Scientist: The target is a DUF2190 family protein from Bacteria, possibly one domain of a longer sequence.
Target sequence: MGRQIGEQLAGRSILRLPVAKGTKLVDGDIVALNAEGYAVQASKAADLVAAGAAQEHADNTAGENGDCYVRVQRGVFVLKNEGDIKETDLLKPCYFAGPDSVTLTADGSSVAGKVFAVEGDVVAVDMF
Starting nanobody: EVQLVESGGGLVQAGGSLRLSCVASGIDIDDNILAWYRQPPGNERDWVATIFSFQKLYADSVKGRFTVSRDNAKNTLYLQMNSLEPEDTATYYCWDFINKIWGQGTLVTVSS

The two are predicted to dock like this:
């Protein structure tokens, strides 16, 4: 395993993660690790581990697992609200509903992070 | 005191383009969650786009046509609106997610 996991630069929480086979990530995409530990775009799927947001483009569509890497920022990020997250849900876990959206419904999905702030159609999600 | 001042609204033909500006004071826009909303005549305000750090989010109705951006040196938020349609007619507001401050709005009218 030649990947860097958990490395933190001074004052920053940046991971350099190996990218899954057949995956393309663009700057700003919400990133998760699949069950094998490779970076994928976030989605409504079980067994994902939320990583953060991509800080660069990484295109592994023609490669094998780990043929390229992506820098992923840990932190607080904005995602779309599926409509069920309210301000009273602060600090509760929320779950991926799509590549850039979250819901309180865990069924068939994975934890995206904790609700940090809510304003109508947008949720700030803590992915530390 | 935080203030947000929008400008750049006007009359434009369908298919045209327009760029809105929102000048902020009292905050540093590169560390804040900022958004564009719009209020069509006789309707409630609808979310349009949000920018935070390197992230940009868009409502489905504008994705691919509108681009949110900022100029940190000018402390200004922008909304580039391309391929405008009559249903984009609204007063556009800039909004600060954390401080809960609205601008005064700028009217965009898209004629058919």
All structures here are computed models, and every effect on binding is an estimate from them that no experiment has tested. Numbering simply runs along each chain. The first candidate carries one mutation in CDR2, F54P. How does it compare with the start?

Colleague: No real change: computed binding stays about level, so the starting design remains the best design so far. F54 lies against G28, A53, Q55 and F77 of the target. P54 touches only D27 and G28, while the binder's L57 picks up a contact with target K80. Perhaps that gain offsets the smaller surface proline offers.

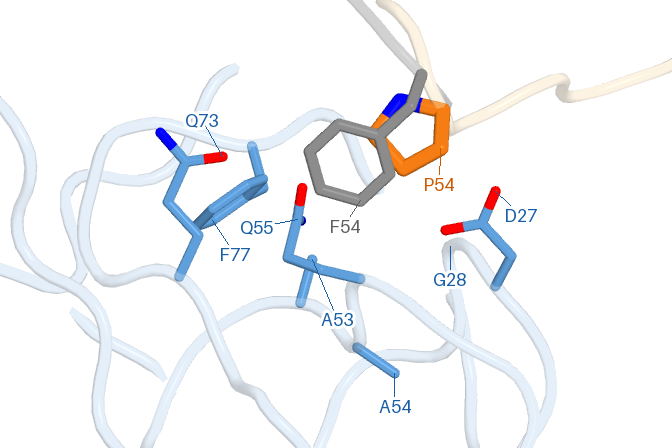
Close-up of F54P, with the old side chain in gray, the new one in orange and target residues including D27, G28, Q55 and F77 in blue. Each close-up shows one of several predicted models, with close polar atoms joined by dashes; the text follows the consensus of the predictions, so the two can differ.

Scientist: The next candidate goes back to F54 and changes four positions: F54Y and Q55F in CDR2, F97V and K100H in CDR3. What happens?

Colleague: It comes out far behind in the prediction, and the starting design stays in place. Before the change, Q55 touches target F77 and V78, and its side chain hydrogen-bonds to the backbone of V78. F97 covers target A117, V118, E119 and V122, and K100 forms salt bridges with target E87 and E119. The model finds no trustworthy docking for the new version, so its contacts can't be read. Losing the lysine's charge may hurt, but four mutations at once leave the blame unassigned.

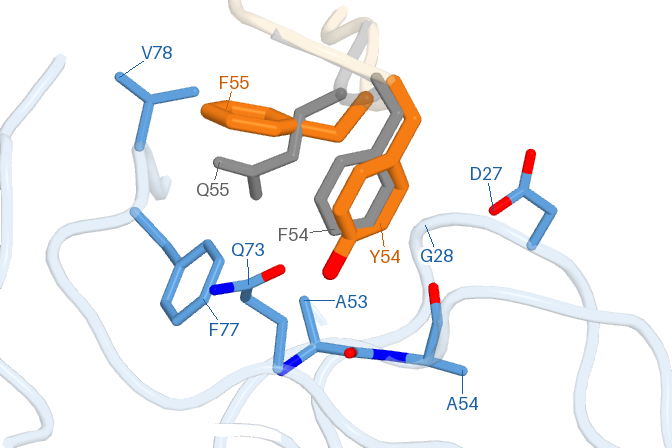
Close-up of F54Y and Q55F, with the variant laid onto the earlier design's pose, near target D27, G28, F77 and V78.

Scientist: Another set of four, then: F52G, L57F and Y58F in CDR2, with K100L in CDR3.

Colleague: This one is computed to be strongly unfavorable, and the best design so far is unchanged. F52 sits on target V76 and V78, L57 on V78 and L79. Y58 bonds to target K80 through its own backbone, so that link doesn't depend directly on the side chain. Again no dependable binding arrangement emerges. Glycine has no side chain with which to replace F52's hydrophobic contact, which may contribute, though the set doesn't isolate it.

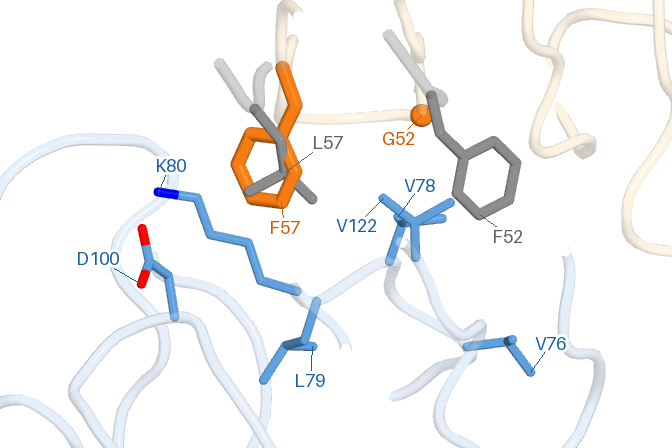
Close-up of F52G and L57F, with target V76, V78, L79, K80, D100 and V122 drawn.

Scientist: Back to a single mutation in CDR2: F54N. Is asparagine any different from phenylalanine there?

Colleague: Yes, it comes out ahead in the prediction and becomes the best design so far. F54's contacts with target G28, A53, Q55 and F77 give way to a hydrogen bond with target D27 and another to the backbone of target A54. L57 also reaches target D100, while K100 loses its salt bridge with E87. The likely reason is polarity: an amide can hydrogen-bond to a charged aspartate, and a phenyl ring can't.

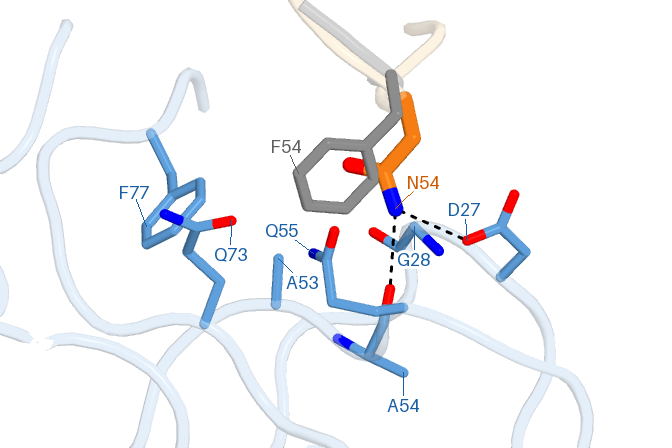
Close-up of F54N, with target residues including D27, G28, A54 and F77 drawn.

Scientist: With N54 carried forward, the next candidate has I33M in CDR1 plus N54L, L57F and Y58D in CDR2. Where does it land?

Colleague: It is expected to be a much weaker binder, so the N54 design is kept. I33 rests on target V78, and L57 now spans V78, L79, K80 and D100. The new version gives no believable docked model. N54L removes the side chain that bonds to D27 and to A54's backbone, a plausible loss, but the other three mutations could matter as much.

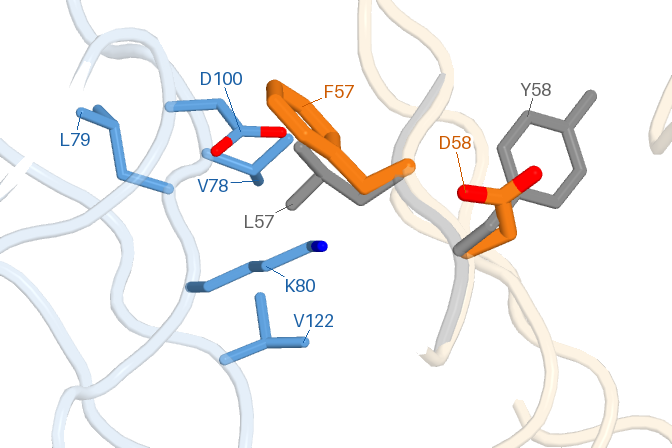
Close-up of L57F and Y58D, with the variant laid onto the earlier design's pose, near target V78, L79, K80, D100 and V122.

Scientist: Now one mutation in each loop: I33V in CDR1, T50N in CDR2 and F97N in CDR3.

Colleague: Computed binding goes down sharply, and the N54 design stands. I33 touches target V78, T50 touches V122, and F97 covers A117, V118, E119 and V122. The model can't place the variant reliably. Putting a polar asparagine where F97 meets so many hydrophobic residues looks costly, though that is only an inference from a combined change.

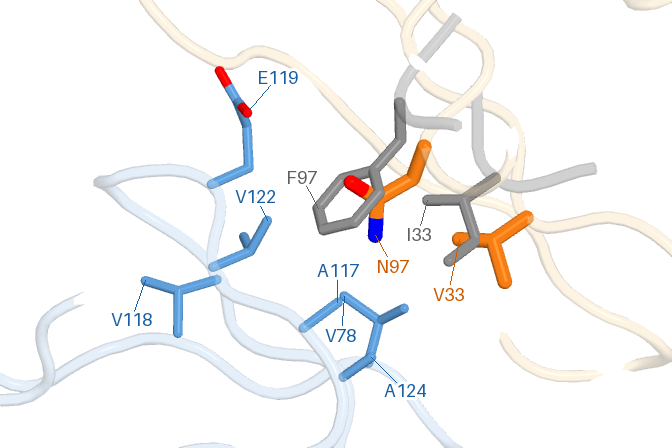
Close-up of I33V and F97N, with target V78, A117, V118, E119, V122 and A124 drawn.

Scientist: The following candidate tests one CDR2 position by itself: L57Q.

Colleague: It falls far behind in the prediction, and here the single mutation accounts for the result. L57 contacts target V78, L79, K80 and D100. Q57 touches F77 and V78 and hydrogen-bonds to V78's backbone, but the whole binder shifts. I33 trades V78 for target V76 and F116, W47 in the framework loses K80 and D121, and Y37 gains a bond to the backbone of E119. A polar amide is probably a poorer match than leucine for this largely hydrophobic patch, even with new hydrogen bonds. The best design so far keeps L57.

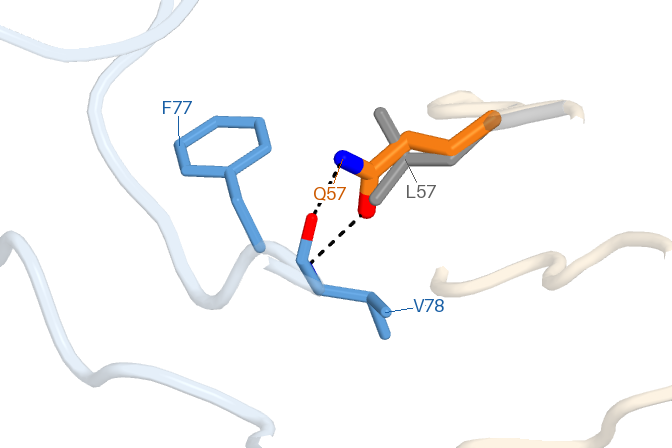
Close-up of L57Q, with the old binder laid onto the new pose, near target F77 and V78.

Scientist: And T50F, also alone, also in CDR2?

Colleague: This mutation is computed to be very unfavorable, so T50 stays. The threonine makes a modest contact with target V122, and with phenylalanine the model no longer yields a convincing complex. The likeliest reason is size: the ring is much bulkier than threonine and may not fit.

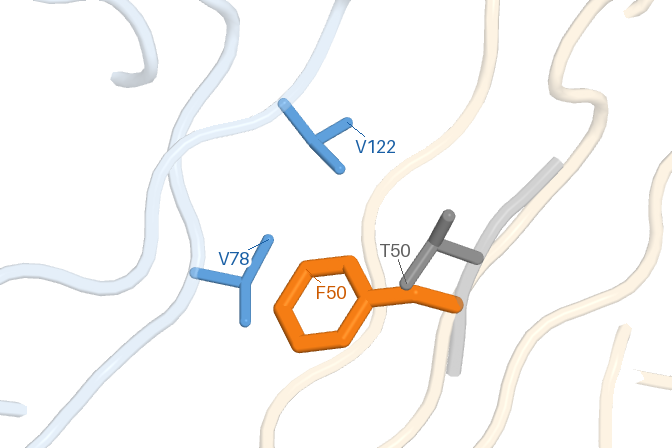
Close-up of T50F, with target V78 and V122 drawn.

Scientist: Next, a trio: D28I in CDR1, S53N in CDR2 and F97W in CDR3.

Colleague: The trio is expected to be a stronger binder, and all three mutations enter the best design so far. Positions 28 and 53 have no steady target contact before or after. F97 covers target A117, V118, E119 and V122; W97 keeps all four and adds V123 and A124. Tryptophan's larger aromatic surface is a reasonable explanation, but the mutations weren't separated, so the other two may contribute.

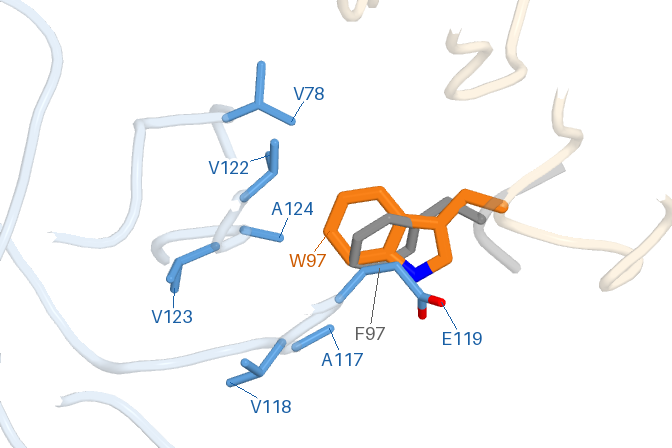
Close-up of F97W, with target V78, A117, V118, E119, V122, V123 and A124 drawn.

Scientist: From that design, the next candidate takes T50M and F52H in CDR2 with K100G in CDR3.

Colleague: It drops far behind in the prediction, and the W97 design remains. M50 does reach both V78 and V122 on the target, where T50 only grazes V122. H52 keeps V78 but loses F77, and L57 lets go of K80 and V122. K100's salt bridge with target E119 disappears, since glycine carries no charge. That loss may weigh heavily, though three changes came together.

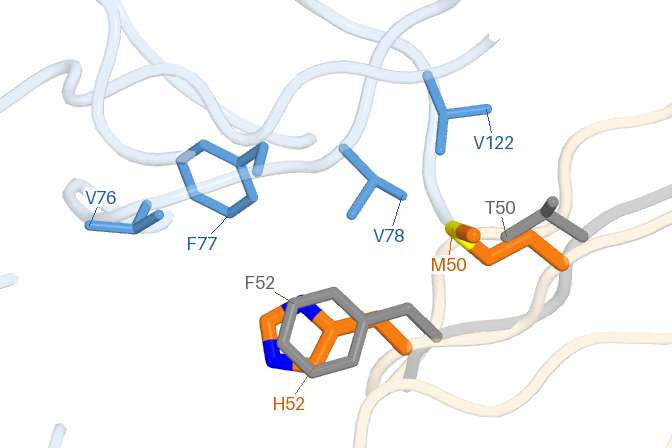
Close-up of T50M and F52H, with target V76, F77, V78 and V122 drawn.

Scientist: Four mutations now, in two loops: D31N and N32R in CDR1, I98D and N99L in CDR3. What do they do?

Colleague: Computed binding goes up, and all four are carried forward. None of these positions has a steady target contact, before or after. The one recorded gain is that K100, already in a salt bridge with target E119, also lies closer against it. The contacts don't really explain the improvement, nor do they show which mutation matters.

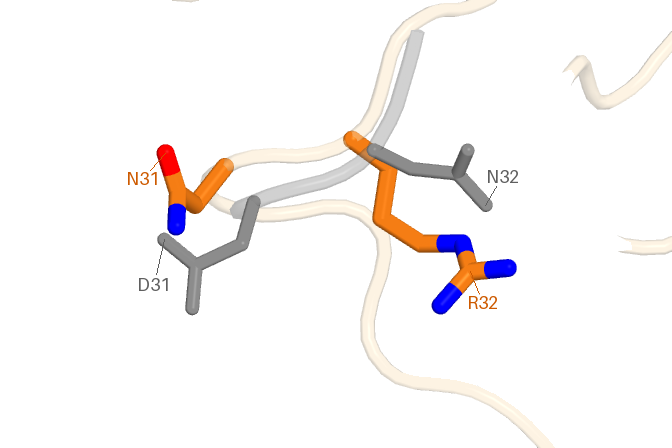
Close-up of D31N and N32R; no target residue is close enough to be drawn.

Scientist: The next candidate returns to CDR1 with a single mutation, I33F.

Colleague: It comes out behind in the prediction, clearly though not drastically, so I33 is kept. F33 holds V78 and adds V122 on the target. Elsewhere, N54 loses its contact with G28, and W97 loses V122 and V123. Perhaps the larger ring disturbs its neighbors, so that a local gain costs more around it.

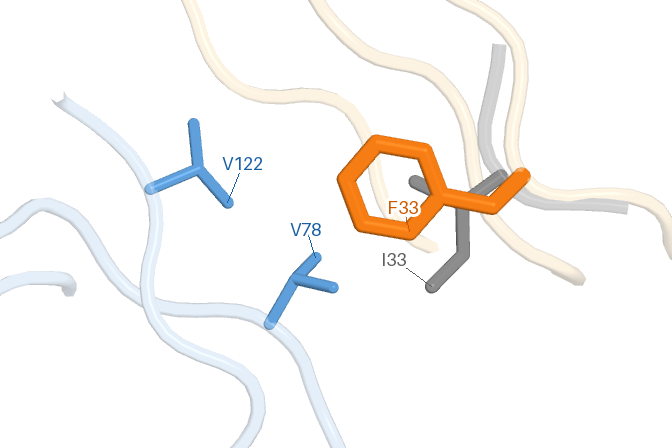
Close-up of I33F, with target V78 and V122 drawn.

Scientist: Then four in CDR2 together: T50Y, F52R, N54Q and Y58D.

Colleague: This set is predicted to bind much more weakly, and the best design so far doesn't change. Y50 gains V78, and R52 swaps its contact with V78 for a hydrogen bond to the backbone of target V76. Q54 still touches D27 but loses both of N54's hydrogen bonds. D58 keeps the backbone bond to K80. Meanwhile the binder's D46 ends up near target D121, and two negative charges repel, which may be part of the problem. No single mutation can be blamed.

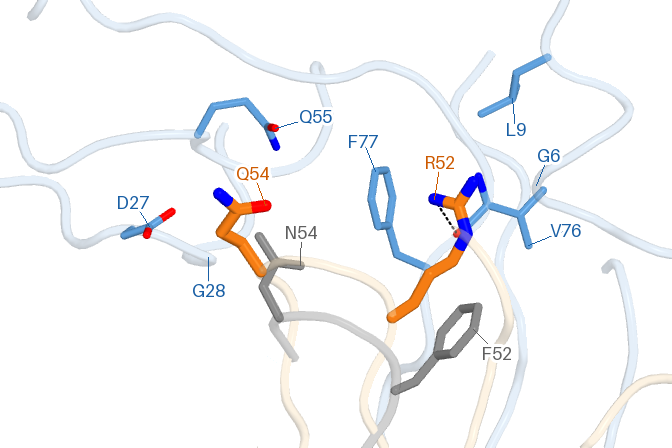
Close-up of F52R and N54Q, with target residues including D27, G28, Q55, V76 and F77 drawn.

Scientist: What about a more conservative-looking set: I33L in CDR1, F52Y in CDR2 and W97M in CDR3?

Colleague: Even so, it is computed to be strongly unfavorable and isn't adopted. L33 and Y52 both still touch target V78. The visible difference is at position 97: W97 spans A117, V118, E119, V122, V123 and A124, while M97 reaches only A117 and E119. K100 also loses its close packing against E119. Methionine lacks the broad aromatic face, a plausible cause, but not an isolated one.

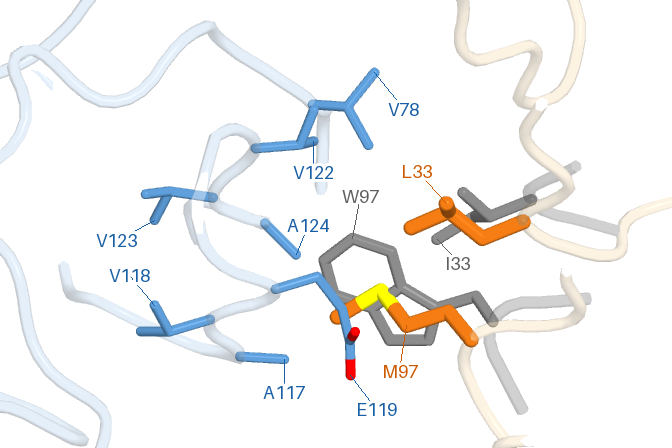
Close-up of I33L and W97M, with target V78, A117, V118, E119, V122, V123 and A124 drawn.

Scientist: The next one spreads over three loops: L34M in CDR1, F52M and N54G in CDR2, and L99K in CDR3.

Colleague: It is expected to be a far weaker binder, leaving the best design so far as it was. Positions 34 and 99 have no steady target contact either way, and M52 even adds F77 to V78. G54, however, touches nothing steadily, so N54's bonds to D27 and to A54's backbone are gone. With no side chain to make them, that is the clearest loss, though the other mutations may share in it.

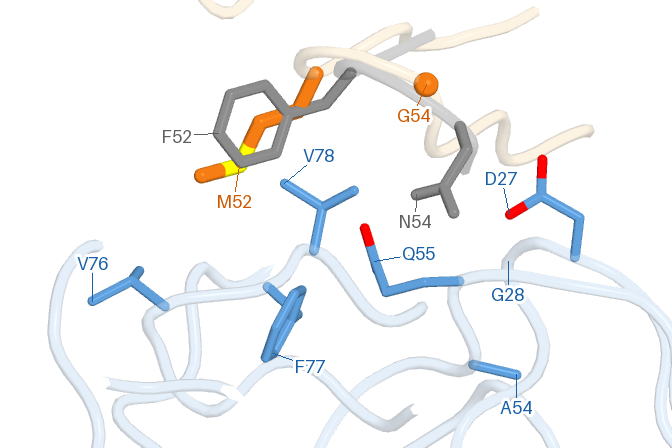
Close-up of F52M and N54G, with target residues including D27, G28, A54, F77 and V78 drawn.

Scientist: Now T50W, Q55I and L57M in CDR2, plus W97F in CDR3.

Colleague: Computed binding falls steeply, and nothing is carried forward. The model offers no credible complex. Q55I removes the side chain that bonds to V78's backbone, and isoleucine can't form such a bond. That may matter, but so may T50W or L57M. W97F is a less obvious culprit, since phenylalanine sat there in an earlier best design.

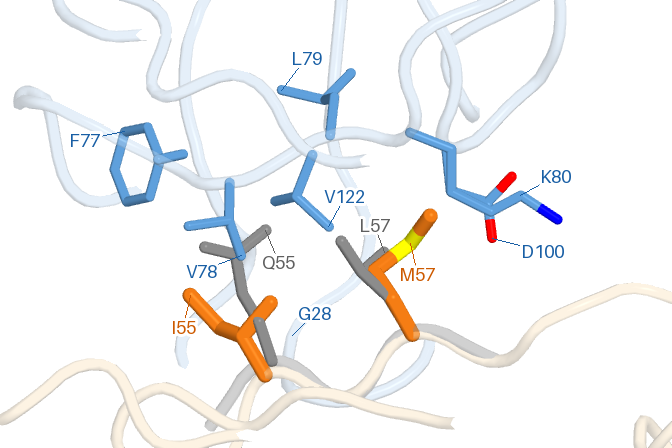
Close-up of Q55I and L57M, with the variant laid onto the earlier design's pose, near target F77, V78, L79, K80, D100 and V122.

Scientist: And N54H, Q55H and L57Y in CDR2, again with W97F in CDR3?

Colleague: That comes out far behind as well, so the best design so far holds. Three neighboring CDR2 contacts change at once: N54 at D27, G28 and A54, Q55 at F77 and V78, and L57 across V78, L79, K80, D100 and V122. No reliable pose results, and the contacts can't say which change does the damage.

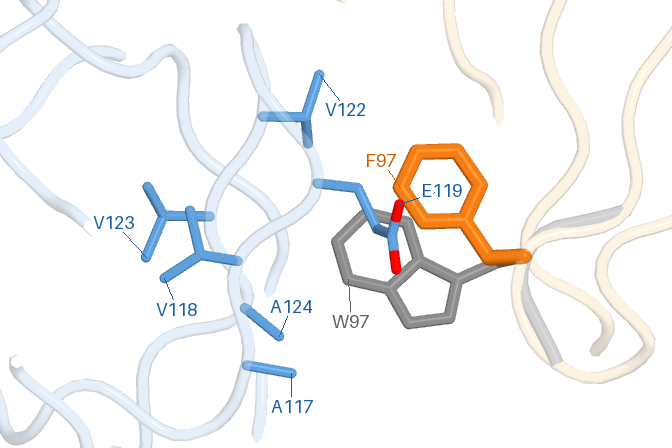
Close-up of W97F, with the variant laid onto the earlier design's pose, near target A117, V118, E119, V122, V123 and A124.

Scientist: Which design does that leave on top overall?

Colleague: The one from the D31N, N32R, I98D and N99L candidate, which also carries F54N, D28I, S53N and F97W. It is predicted to bind far better than the start.
Final design: EVQLVESGGGLVQAGGSLRLSCVASGIIIDNRILAWYRQPPGNERDWVATIFNNQKLYADSVKGRFTVSRDNAKNTLYLQMNSLEPEDTATYYCWDWDLKIWGQGTLVTVSS

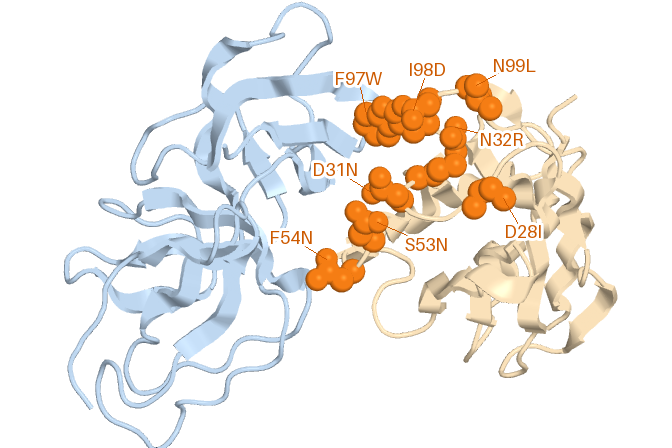
The whole final complex, with the target in pale blue, the binder in pale orange and the side chains that differ from the start as orange spheres.

Scientist: So what does this target want from a binder?

Colleague: The predictions favor a mostly hydrophobic surface with a few well-placed polar and charged groups. In the middle, I33, F52 and L57 meet the target strand around V78. L57 is the best supported: glutamine alone is far worse, and phenylalanine, methionine and tyrosine appear only in sets that fall far behind. At 33, phenylalanine alone is plainly worse, while valine, leucine and methionine were never tested by themselves.

Position 50 favors a small threonine. Phenylalanine alone is far worse, and the sets with asparagine, methionine, tyrosine or tryptophan all fail in the prediction too.

Position 97 seems to want a broad aromatic side chain over A117 to A124. Tryptophan arrived with an improvement, phenylalanine was workable earlier, and the sets with valine, asparagine or methionine fall far behind.

At the edge, N54 suits D27 and the backbone of A54. Phenylalanine and proline score about alike there, and both trail asparagine. Q55 is worth keeping for its bond to V78's backbone, and K100 for its charge opposite E119, though neither was tested alone. The same caution covers F52 and Y58. The framework's D60 pairs with target K80, and K63 with D100, so those charges are sensible to retain.

What to avoid, then, is polarity at 57, bulk at 50, and changing several contact residues at once. The gains that came with mutations away from the interface are a reminder that contacts don't explain everything.